# Designing a minibinder for a DUF3892 domain-containing protein

The target is a DUF3892 domain-containing protein from Actinomycetota.

Target sequence: MVYITAVHMSEGDGHEHIASVQWRNPLDGNTGTSTTAVMVDWIDDKNGDARVQSMPEDAKVGTVDGTPKHLRSYANGKWTDNLLALPRF

Starting binder sequence: SAREAIERRARRIYEDYKDDSAFFFLEFQELLRRLEEAGIIPSERANRIIQVLRERLRSGESVEEVYRLFLRLAQ

Backbone model:
Amino acid sequence: MVYITAVHMSEGDGHEHIASVQWRNPLDGNTGTSTTAVMVDWIDDKNGDARVQSMPEDAKVGTVDGTPKHLRSYANGKWTDNLLALPRF
Amino acid sequence: SAREAIERRARRIYEDYKDDSAFFFLEFQELLRRLEEAGIIPSERANRIIQVLRERLRSGESVEEVYRLFLRLAQ
Repeated sequence: MVYITAVHMSEGDGHEHIASVQWRNPLDGNTGTSTTAVMVDWIDDKNGDARVQSMPEDAKVGTVDGTPKHLRSYANGKWTDNLLALPRF
Repeated sequence: SAREAIERRARRIYEDYKDDSAFFFLEFQELLRRLEEAGIIPSERANRIIQVLRERLRSGESVEEVYRLFLRLAQ
């Protein structure tokens, strides 16, 4: 499980324009920067668990079909905008 | 064998994440933790291997060099 902590936007401001993300492993504090494609494959094909820290409860990160697939957070069965609220890098 | 299964899983992680060293380490850490939880390796060995791999990646060794080091340490 990782927390997404920042996003890099390319060519626009919507979810489909998240090009890469910074993440942190909360168990050991290690961090990384990974492309959206790596994250999508990890979530879809490797059962990866990505979240955005939020109160009172974290949002999960899922994938949305498109050309290409993109990342979006969700909570309580609904898409949310938590990724777009993250710091930019 | 268990050894062969471990080596197949490690090769898959290397092939999938050879261009993303931080994600490579994330997944190798998960592999070693699962081996520890299954009782296949003791915690001290898992922790030592994890620490060595982290230090080598931080020092600038390639993902390939660190993957091959894992294969030697996991004997």

Every structure and outcome here comes from computational prediction, not from laboratory measurement.

1. Mutating the binder's aspartate 20 to glycine makes predicted binding much weaker than that of the starting design, the first template. Asp20 sits in a loop and hydrogen-bonds to the target's Ser34. Glycine has no side chain to make that bond and may also loosen the loop, either of which could explain why the variant cannot be placed reliably on the target.

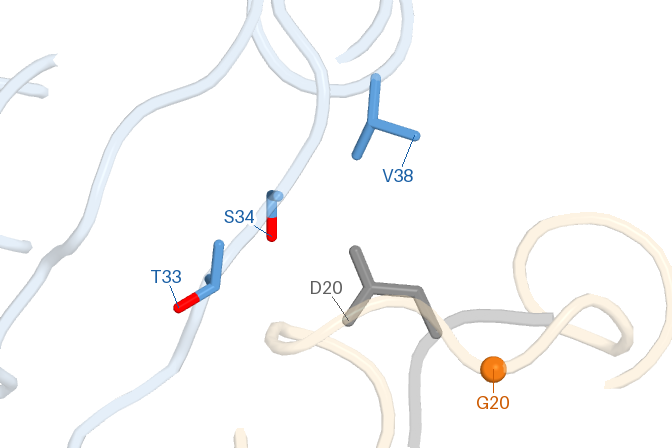
Aspartate 20 to glycine, overlaid on the template's pose, with the old residue in gray, the new one in orange and the target's Thr33, Ser34 and Val38 in blue. Here and below, any dashes link polar atoms that lie close in one sampled model; the text follows the consensus of the predictions, so the two can differ.

2. Changing phenylalanine 23 to tyrosine gives a far poorer predicted binder. From helix 2, Phe23 nestles against the target's Trp23, Ser34, Val38, Met39 and Trp42. Tyrosine adds only a hydroxyl, yet no convincing complex forms, suggesting that this largely nonpolar patch has little room for an extra polar group.

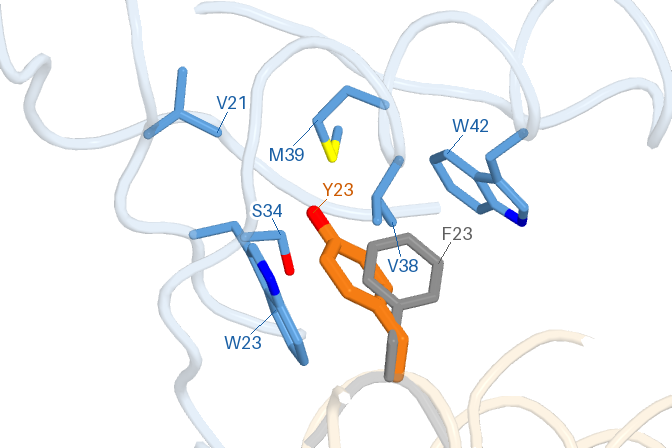
Phenylalanine 23 to tyrosine, overlaid on the template's pose among the target's Trp23, Val38, Met39 and Trp42.

3. With phenylalanine 25 mutated to histidine, predicted binding is much weaker. Phe25, in helix 2, only grazes the target's Asp28 and Asn30, so its contacts do not explain why a smaller, more polar ring leaves the binder's position uncertain.

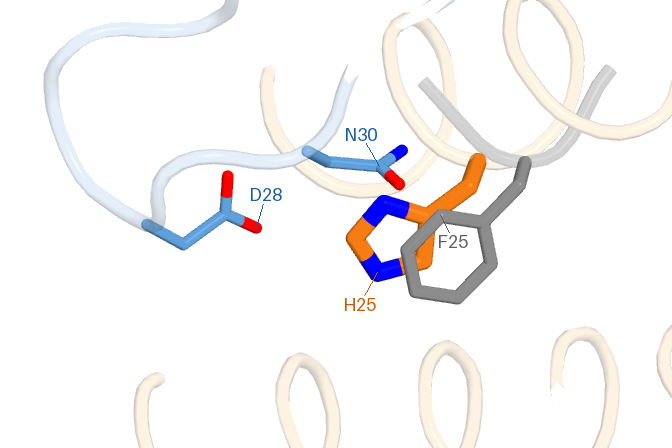
Phenylalanine 25 to histidine, beside the target's Asp28 and Asn30.

4. This variant combines tyrosine 17 to glutamate with phenylalanine 23 to isoleucine, and it is a much poorer predicted binder. In the template, Tyr17 of helix 1 rests on the target's Val38, which the binder's Phe23 also touches. Trading both rings for a charge and a shorter, branched side chain probably disrupts that packing, though the variant has no dependable pose to inspect.

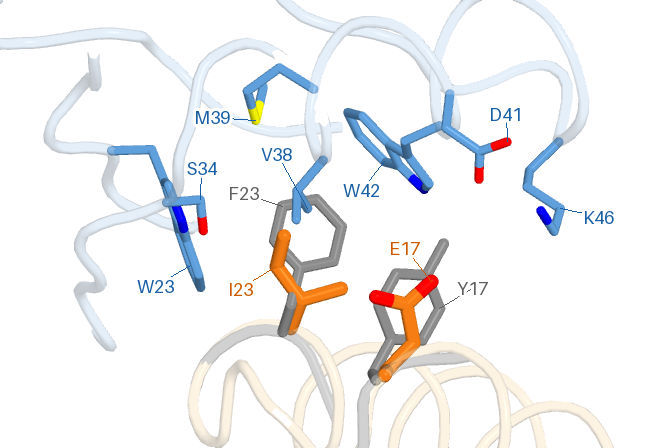
Tyrosine 17 to glutamate and phenylalanine 23 to isoleucine, overlaid on the template's pose near the target's Trp23, Val38 and Trp42.

5. Aspartate 16 to glutamate, together with phenylalanine 25 to glutamine, leaves predicted binding far weaker. Asp16 in helix 1 forms a salt bridge with the target's Lys46, and glutamate keeps the charge but carries it farther out. Glutamine removes the ring at binder position 25. Either change could be why the binder no longer docks clearly.

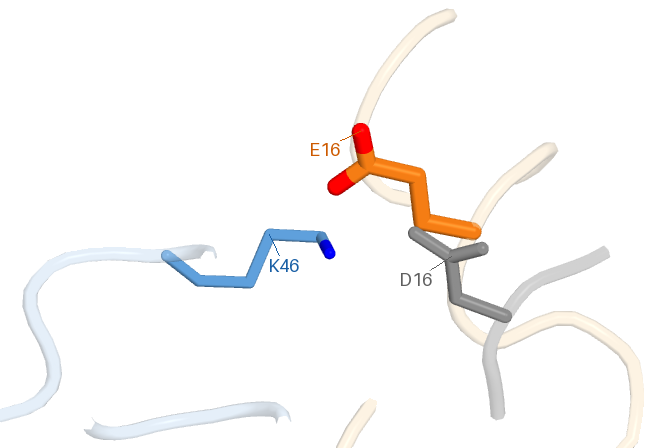
Aspartate 16 to glutamate, beside the target's Lys46.

6. Pairing tyrosine 17 to threonine with arginine 33 to tyrosine produces a much poorer predicted binder. Threonine is probably too short to cover the target's Val38 as Tyr17 does, while Arg33 in helix 2 has no consistent partner on the target. Lost packing is a plausible cause of the ill-defined complex, but the two mutations are not tested separately.

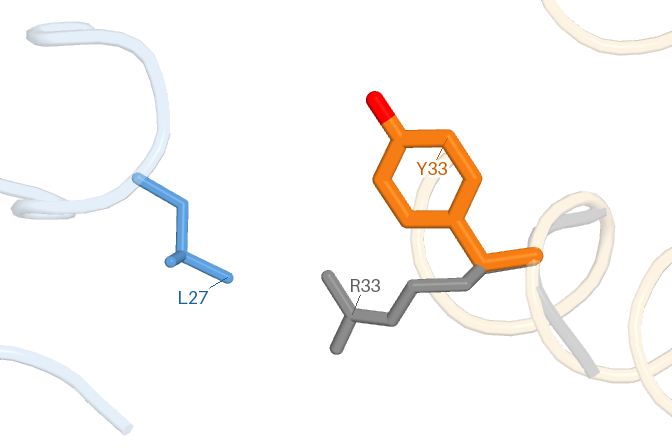
Arginine 33 to tyrosine, overlaid on the template's pose near the target's Leu27.

7. When aspartate 16 to glutamate comes with phenylalanine 23 to isoleucine, predicted binding is much weaker. The mutations affect both the salt bridge to the target's Lys46 and the packing around its Trp23 and Trp42, and no reliable pose emerges. An acid stays an acid and a hydrophobic residue stays hydrophobic, so shape appears to matter at one site at least.

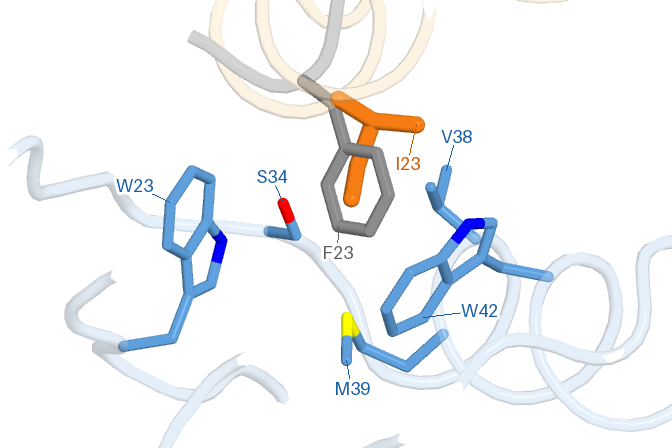
Phenylalanine 23 to isoleucine, among the target's Trp23, Val38, Met39 and Trp42.

8. Mutating aspartate 20 to phenylalanine and alanine 22 to threonine yields a far poorer predicted binder. Phenylalanine cannot supply the side-chain hydrogen bond to the target's Ser34. Ala22, in helix 2, lies against the target's Trp23, where a branched threonine may be too bulky. With the variant's placement uncertain, both explanations remain open.

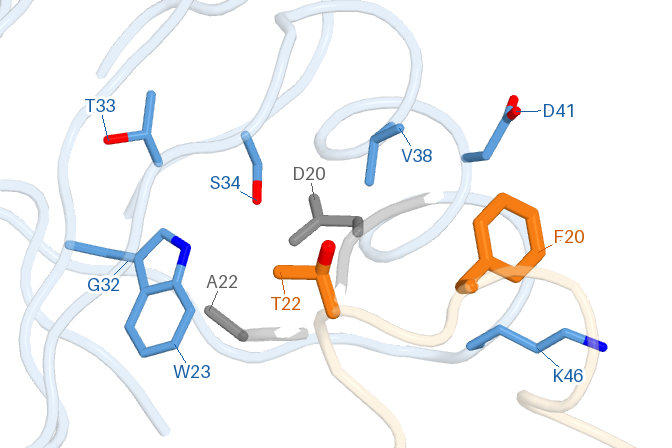
Aspartate 20 to phenylalanine and alanine 22 to threonine, near the target's Trp23, Gly32 and Ser34.

9. On mutation of phenylalanine 25 to leucine, predicted binding becomes much weaker. Leucine preserves the hydrophobic character, yet the binder finds no settled position. The faint contacts of Phe25 with the target's Asp28 and Asn30 do not account for this. Perhaps the ring also supports the binder's own structure.

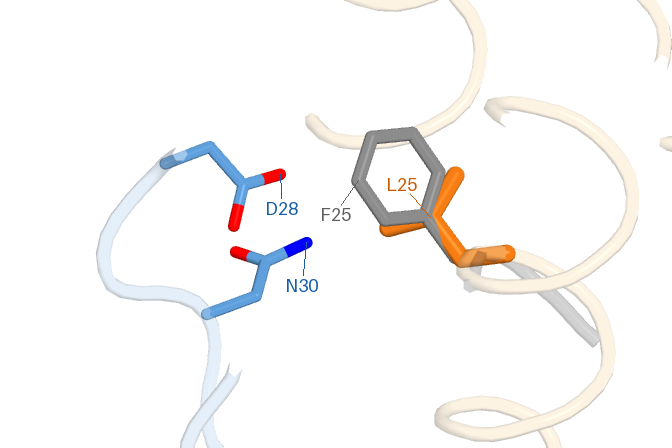
Phenylalanine 25 to leucine, beside the target's Asp28 and Asn30.

10. Changing alanine 22 to glycine makes predicted binding much stronger. Where alanine's methyl group presses on the target's Trp23, glycine only brushes it, and the binder's Leu26 also loses its packing against that tryptophan. Lost contacts hardly explain a gain, but removing the methyl may relieve crowding and let helix 2 sit more comfortably. This variant becomes the template.

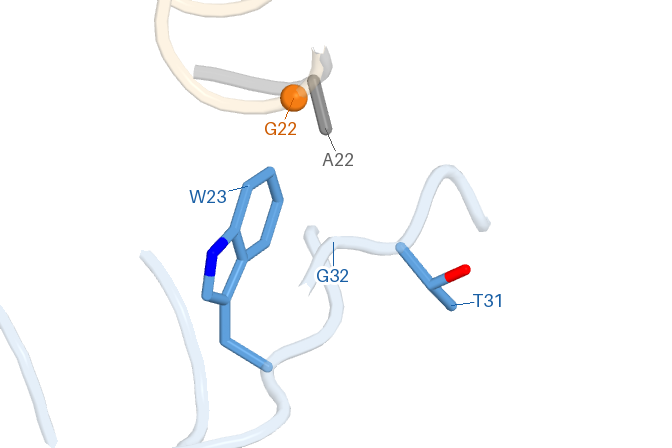
Alanine 22 to glycine, beside the target's Trp23, Thr31 and Gly32.

11. On the new template, phenylalanine 25 to threonine gives a far poorer predicted binder. Phe25 now leans on the target's Asn30, which the much smaller threonine may not reach, and the variant has no clear docking position. Since histidine and leucine also fare badly, this site seems to need phenylalanine's combination of a flat shape and a nonpolar surface.

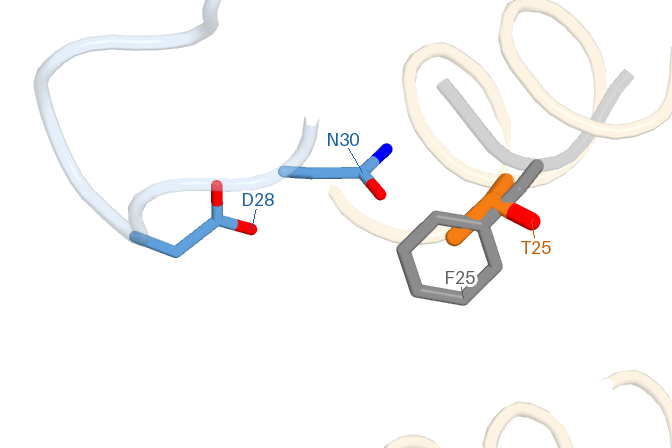
Phenylalanine 25 to threonine, beside the target's Asp28 and Asn30.

12. The next variant carries glutamate 27 to tryptophan and arginine 54 to glutamate, and its predicted binding is much weaker. Glu27 in helix 2 hydrogen-bonds to the target's Trp42, while Arg54 in helix 3 forms a salt bridge with the target's Asp28. Tryptophan cannot accept that hydrogen bond as glutamate does, and the charge reversal would set one acid against another. Either could leave the complex as poorly defined as it is.

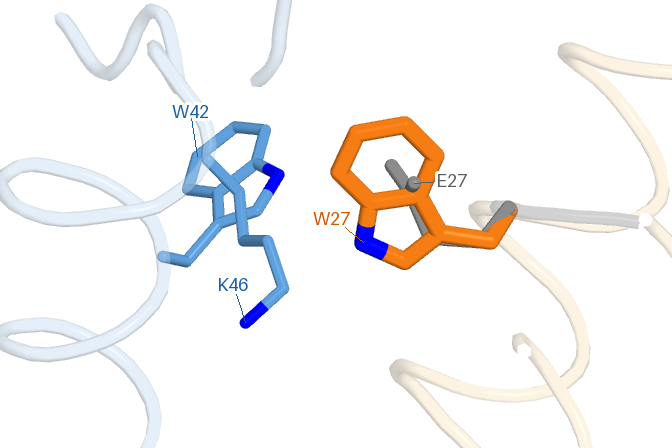
Glutamate 27 to tryptophan, near the target's Trp42 and Lys46.

13. Together, aspartate 16 to leucine, leucine 26 to isoleucine and arginine 54 to lysine make a much poorer predicted binder. The first removes the charge that pairs with the target's Lys46. The second reshapes a helix 2 side chain that fits against the target's Val2, Asn25 and Trp42, and the third shortens the partner of the target's Asp28. No trustworthy pose results, and the loss cannot be assigned to one mutation.

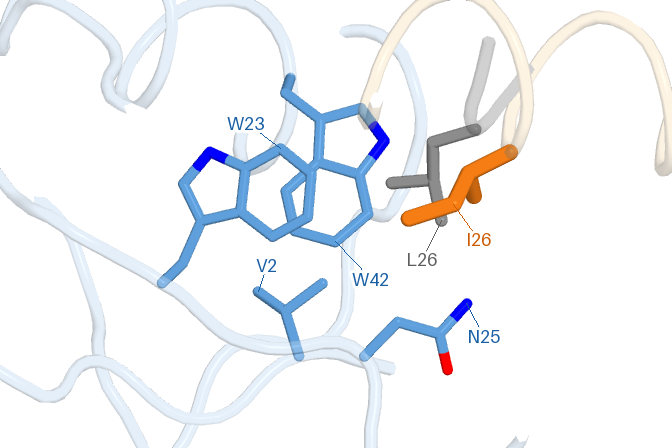
Leucine 26 to isoleucine, among the target's Val2, Trp23, Asn25 and Trp42.

14. With aspartate 20 to glutamate, phenylalanine 23 to leucine and phenylalanine 25 to tyrosine, predicted binding is far weaker. Each substitution is conservative, but each alters a working contact: position 20 with the target's Ser34, position 23 with its nonpolar patch and position 25 with its Asn30. The binder's uncertain placement could reflect one bad fit or several small ones.

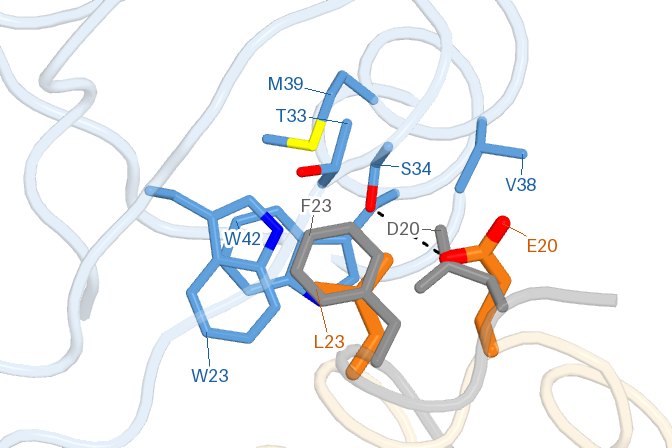
Aspartate 20 to glutamate and phenylalanine 23 to leucine, near the target's Trp23, Ser34 and Trp42.

15. Combining phenylalanine 23 to methionine with glutamine 51 to arginine gives a better predicted binder. Met23 keeps the packing against the target's Trp23 and Trp42 while giving up that against its Val38 and Met39. A flexible, unbranched side chain may adapt to the tryptophans better than a rigid ring. Position 51 in helix 3 has no lasting target contact before or after, though an indirect contribution is possible. Both mutations enter the template.

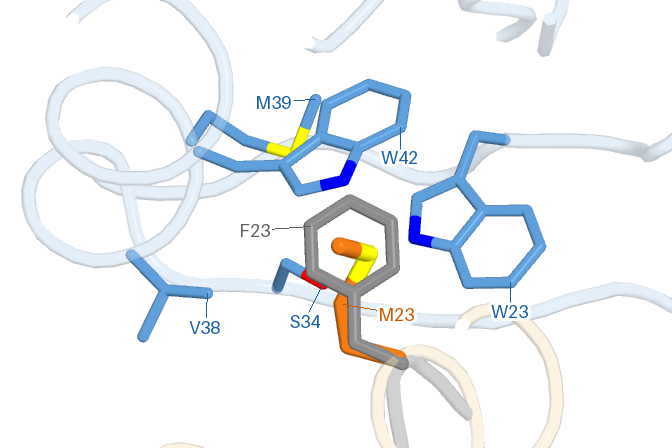
Phenylalanine 23 to methionine, among the target's Trp23, Val38, Met39 and Trp42.

16. Mutating glycine 22 to proline makes predicted binding much weaker. Gly22 just skims the target's Trp23 and Thr31, whereas proline presses against its Trp23 and Gly32, and the binder's Tyr17 comes away from the target's Val38. Added bulk here probably shifts the binder out of its preferred position, which agrees with glycine's advantage over alanine. Proline's rigid backbone may also contribute.

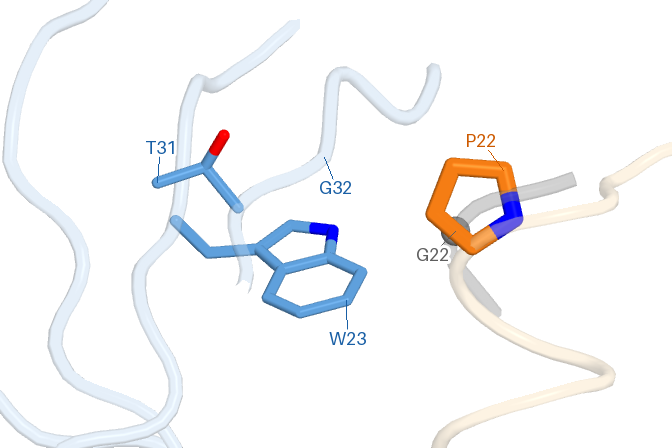
Glycine 22 to proline, beside the target's Trp23, Thr31 and Gly32.

17. Valine 52 to isoleucine leaves predicted binding essentially unchanged. Neither residue makes a consistent target contact from this helix 3 position, so the extra carbon seems to have little bearing on the interface. The template keeps valine.

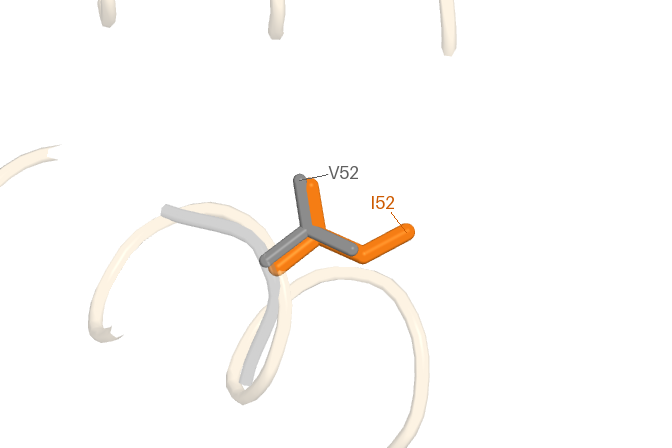
Valine 52 to isoleucine, with no target residue near enough to draw.

18. A variant with aspartate 20 to phenylalanine, arginine 54 to histidine and arginine 58 to asparagine is a far poorer predicted binder. In the template, Asp20 hydrogen-bonds to and rests against the target's Ser34. From helix 3, Arg54 pairs with the target's Asp28 and Arg58 hydrogen-bonds to its Asn30. A nonpolar ring and two shorter side chains probably cannot maintain these links, and the variant does not dock convincingly, but their separate costs are unknown.

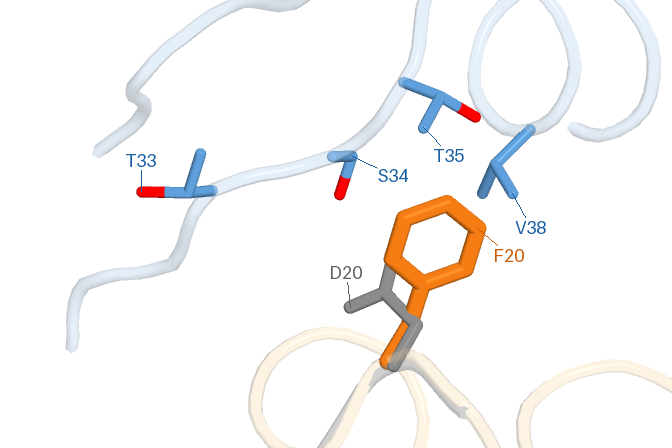
Aspartate 20 to phenylalanine, overlaid on the template's pose near the target's Thr33, Ser34, Thr35 and Val38.

19. With arginine 9 to alanine, leucine 26 to tyrosine and glutamine 29 to alanine, predicted binding is stronger. Tyr26 retains the packing that leucine has in this template, against the target's Val2, Trp23, Asn25 and Trp42, and adds a hydrogen bond to the backbone of the target's Met1. Meanwhile, the target's Asp28 loses both its hydrogen bond with Gln29 in binder helix 2 and its salt bridge with the binder's Arg54. Position 9 in helix 1 has no regular target contact either way. The tyrosine is a plausible source of the gain, but no variant isolates it, and all three mutations are kept.

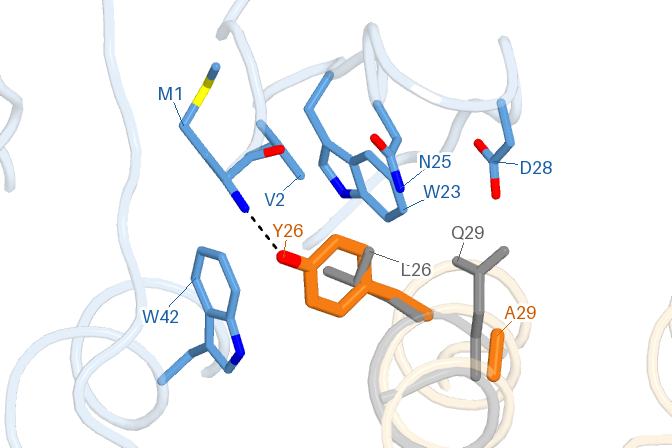
Leucine 26 to tyrosine and glutamine 29 to alanine, near the target's Met1, Val2, Trp23, Asn25, Asp28 and Trp42.

Variant 19 is the best design overall and a far better predicted binder than the start. It carries arginine 9 to alanine, alanine 22 to glycine, phenylalanine 23 to methionine, leucine 26 to tyrosine, glutamine 29 to alanine and glutamine 51 to arginine, and its interface is modelled with confidence.

Final binder sequence: SAREAIERAARRIYEDYKDDSGMFFYEFAELLRRLEEAGIIPSERANRIIRVLRERLRSGESVEEVYRLFLRLAQ

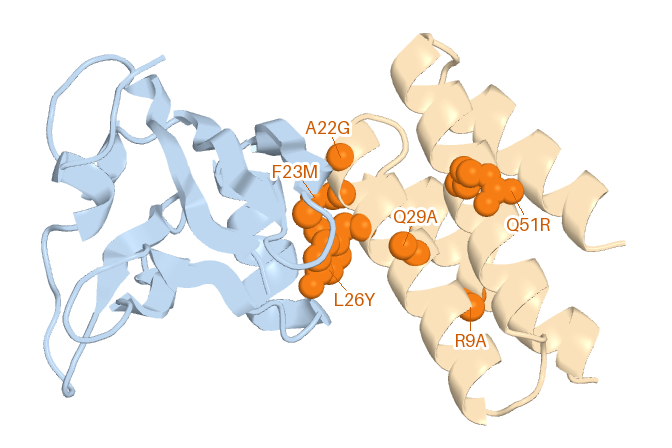
The whole final complex, with the target in pale blue, the binder in pale orange and the side chains that differ from the start as orange spheres.

Against this target, the predictions favor a binder helix that fits closely over the target's Trp23 and Trp42. Binder position 22 does best with glycine, apparently because space is tight. Position 23 suits a flexible, nonpolar methionine, and position 26 a tyrosine that can both pack and reach the target's backbone, although each of these arrives alongside other mutations. Position 25, against the target's Asn30, favors phenylalanine over every replacement tried.

Around that core, the predictions favor keeping the binder's Asp20 as a hydrogen-bond partner for the target's Ser34. The best design also retains an acid at position 16 for the target's Lys46, an aromatic ring at 17 for its Val38, a hydrogen-bond acceptor at 27 for its Trp42 and a long donor at 58 for its Asn30. The evidence for those four comes only from combined mutations. Bonds to the target's Asp28 appear dispensable, at least in the final design.

The changes to avoid are added bulk at binder position 22, tyrosine at 23, and the loss of Phe25 or Asp20. Even conservative substitutions at this interface can sharply weaken predicted binding, and a good fit appears to matter more than extra contact.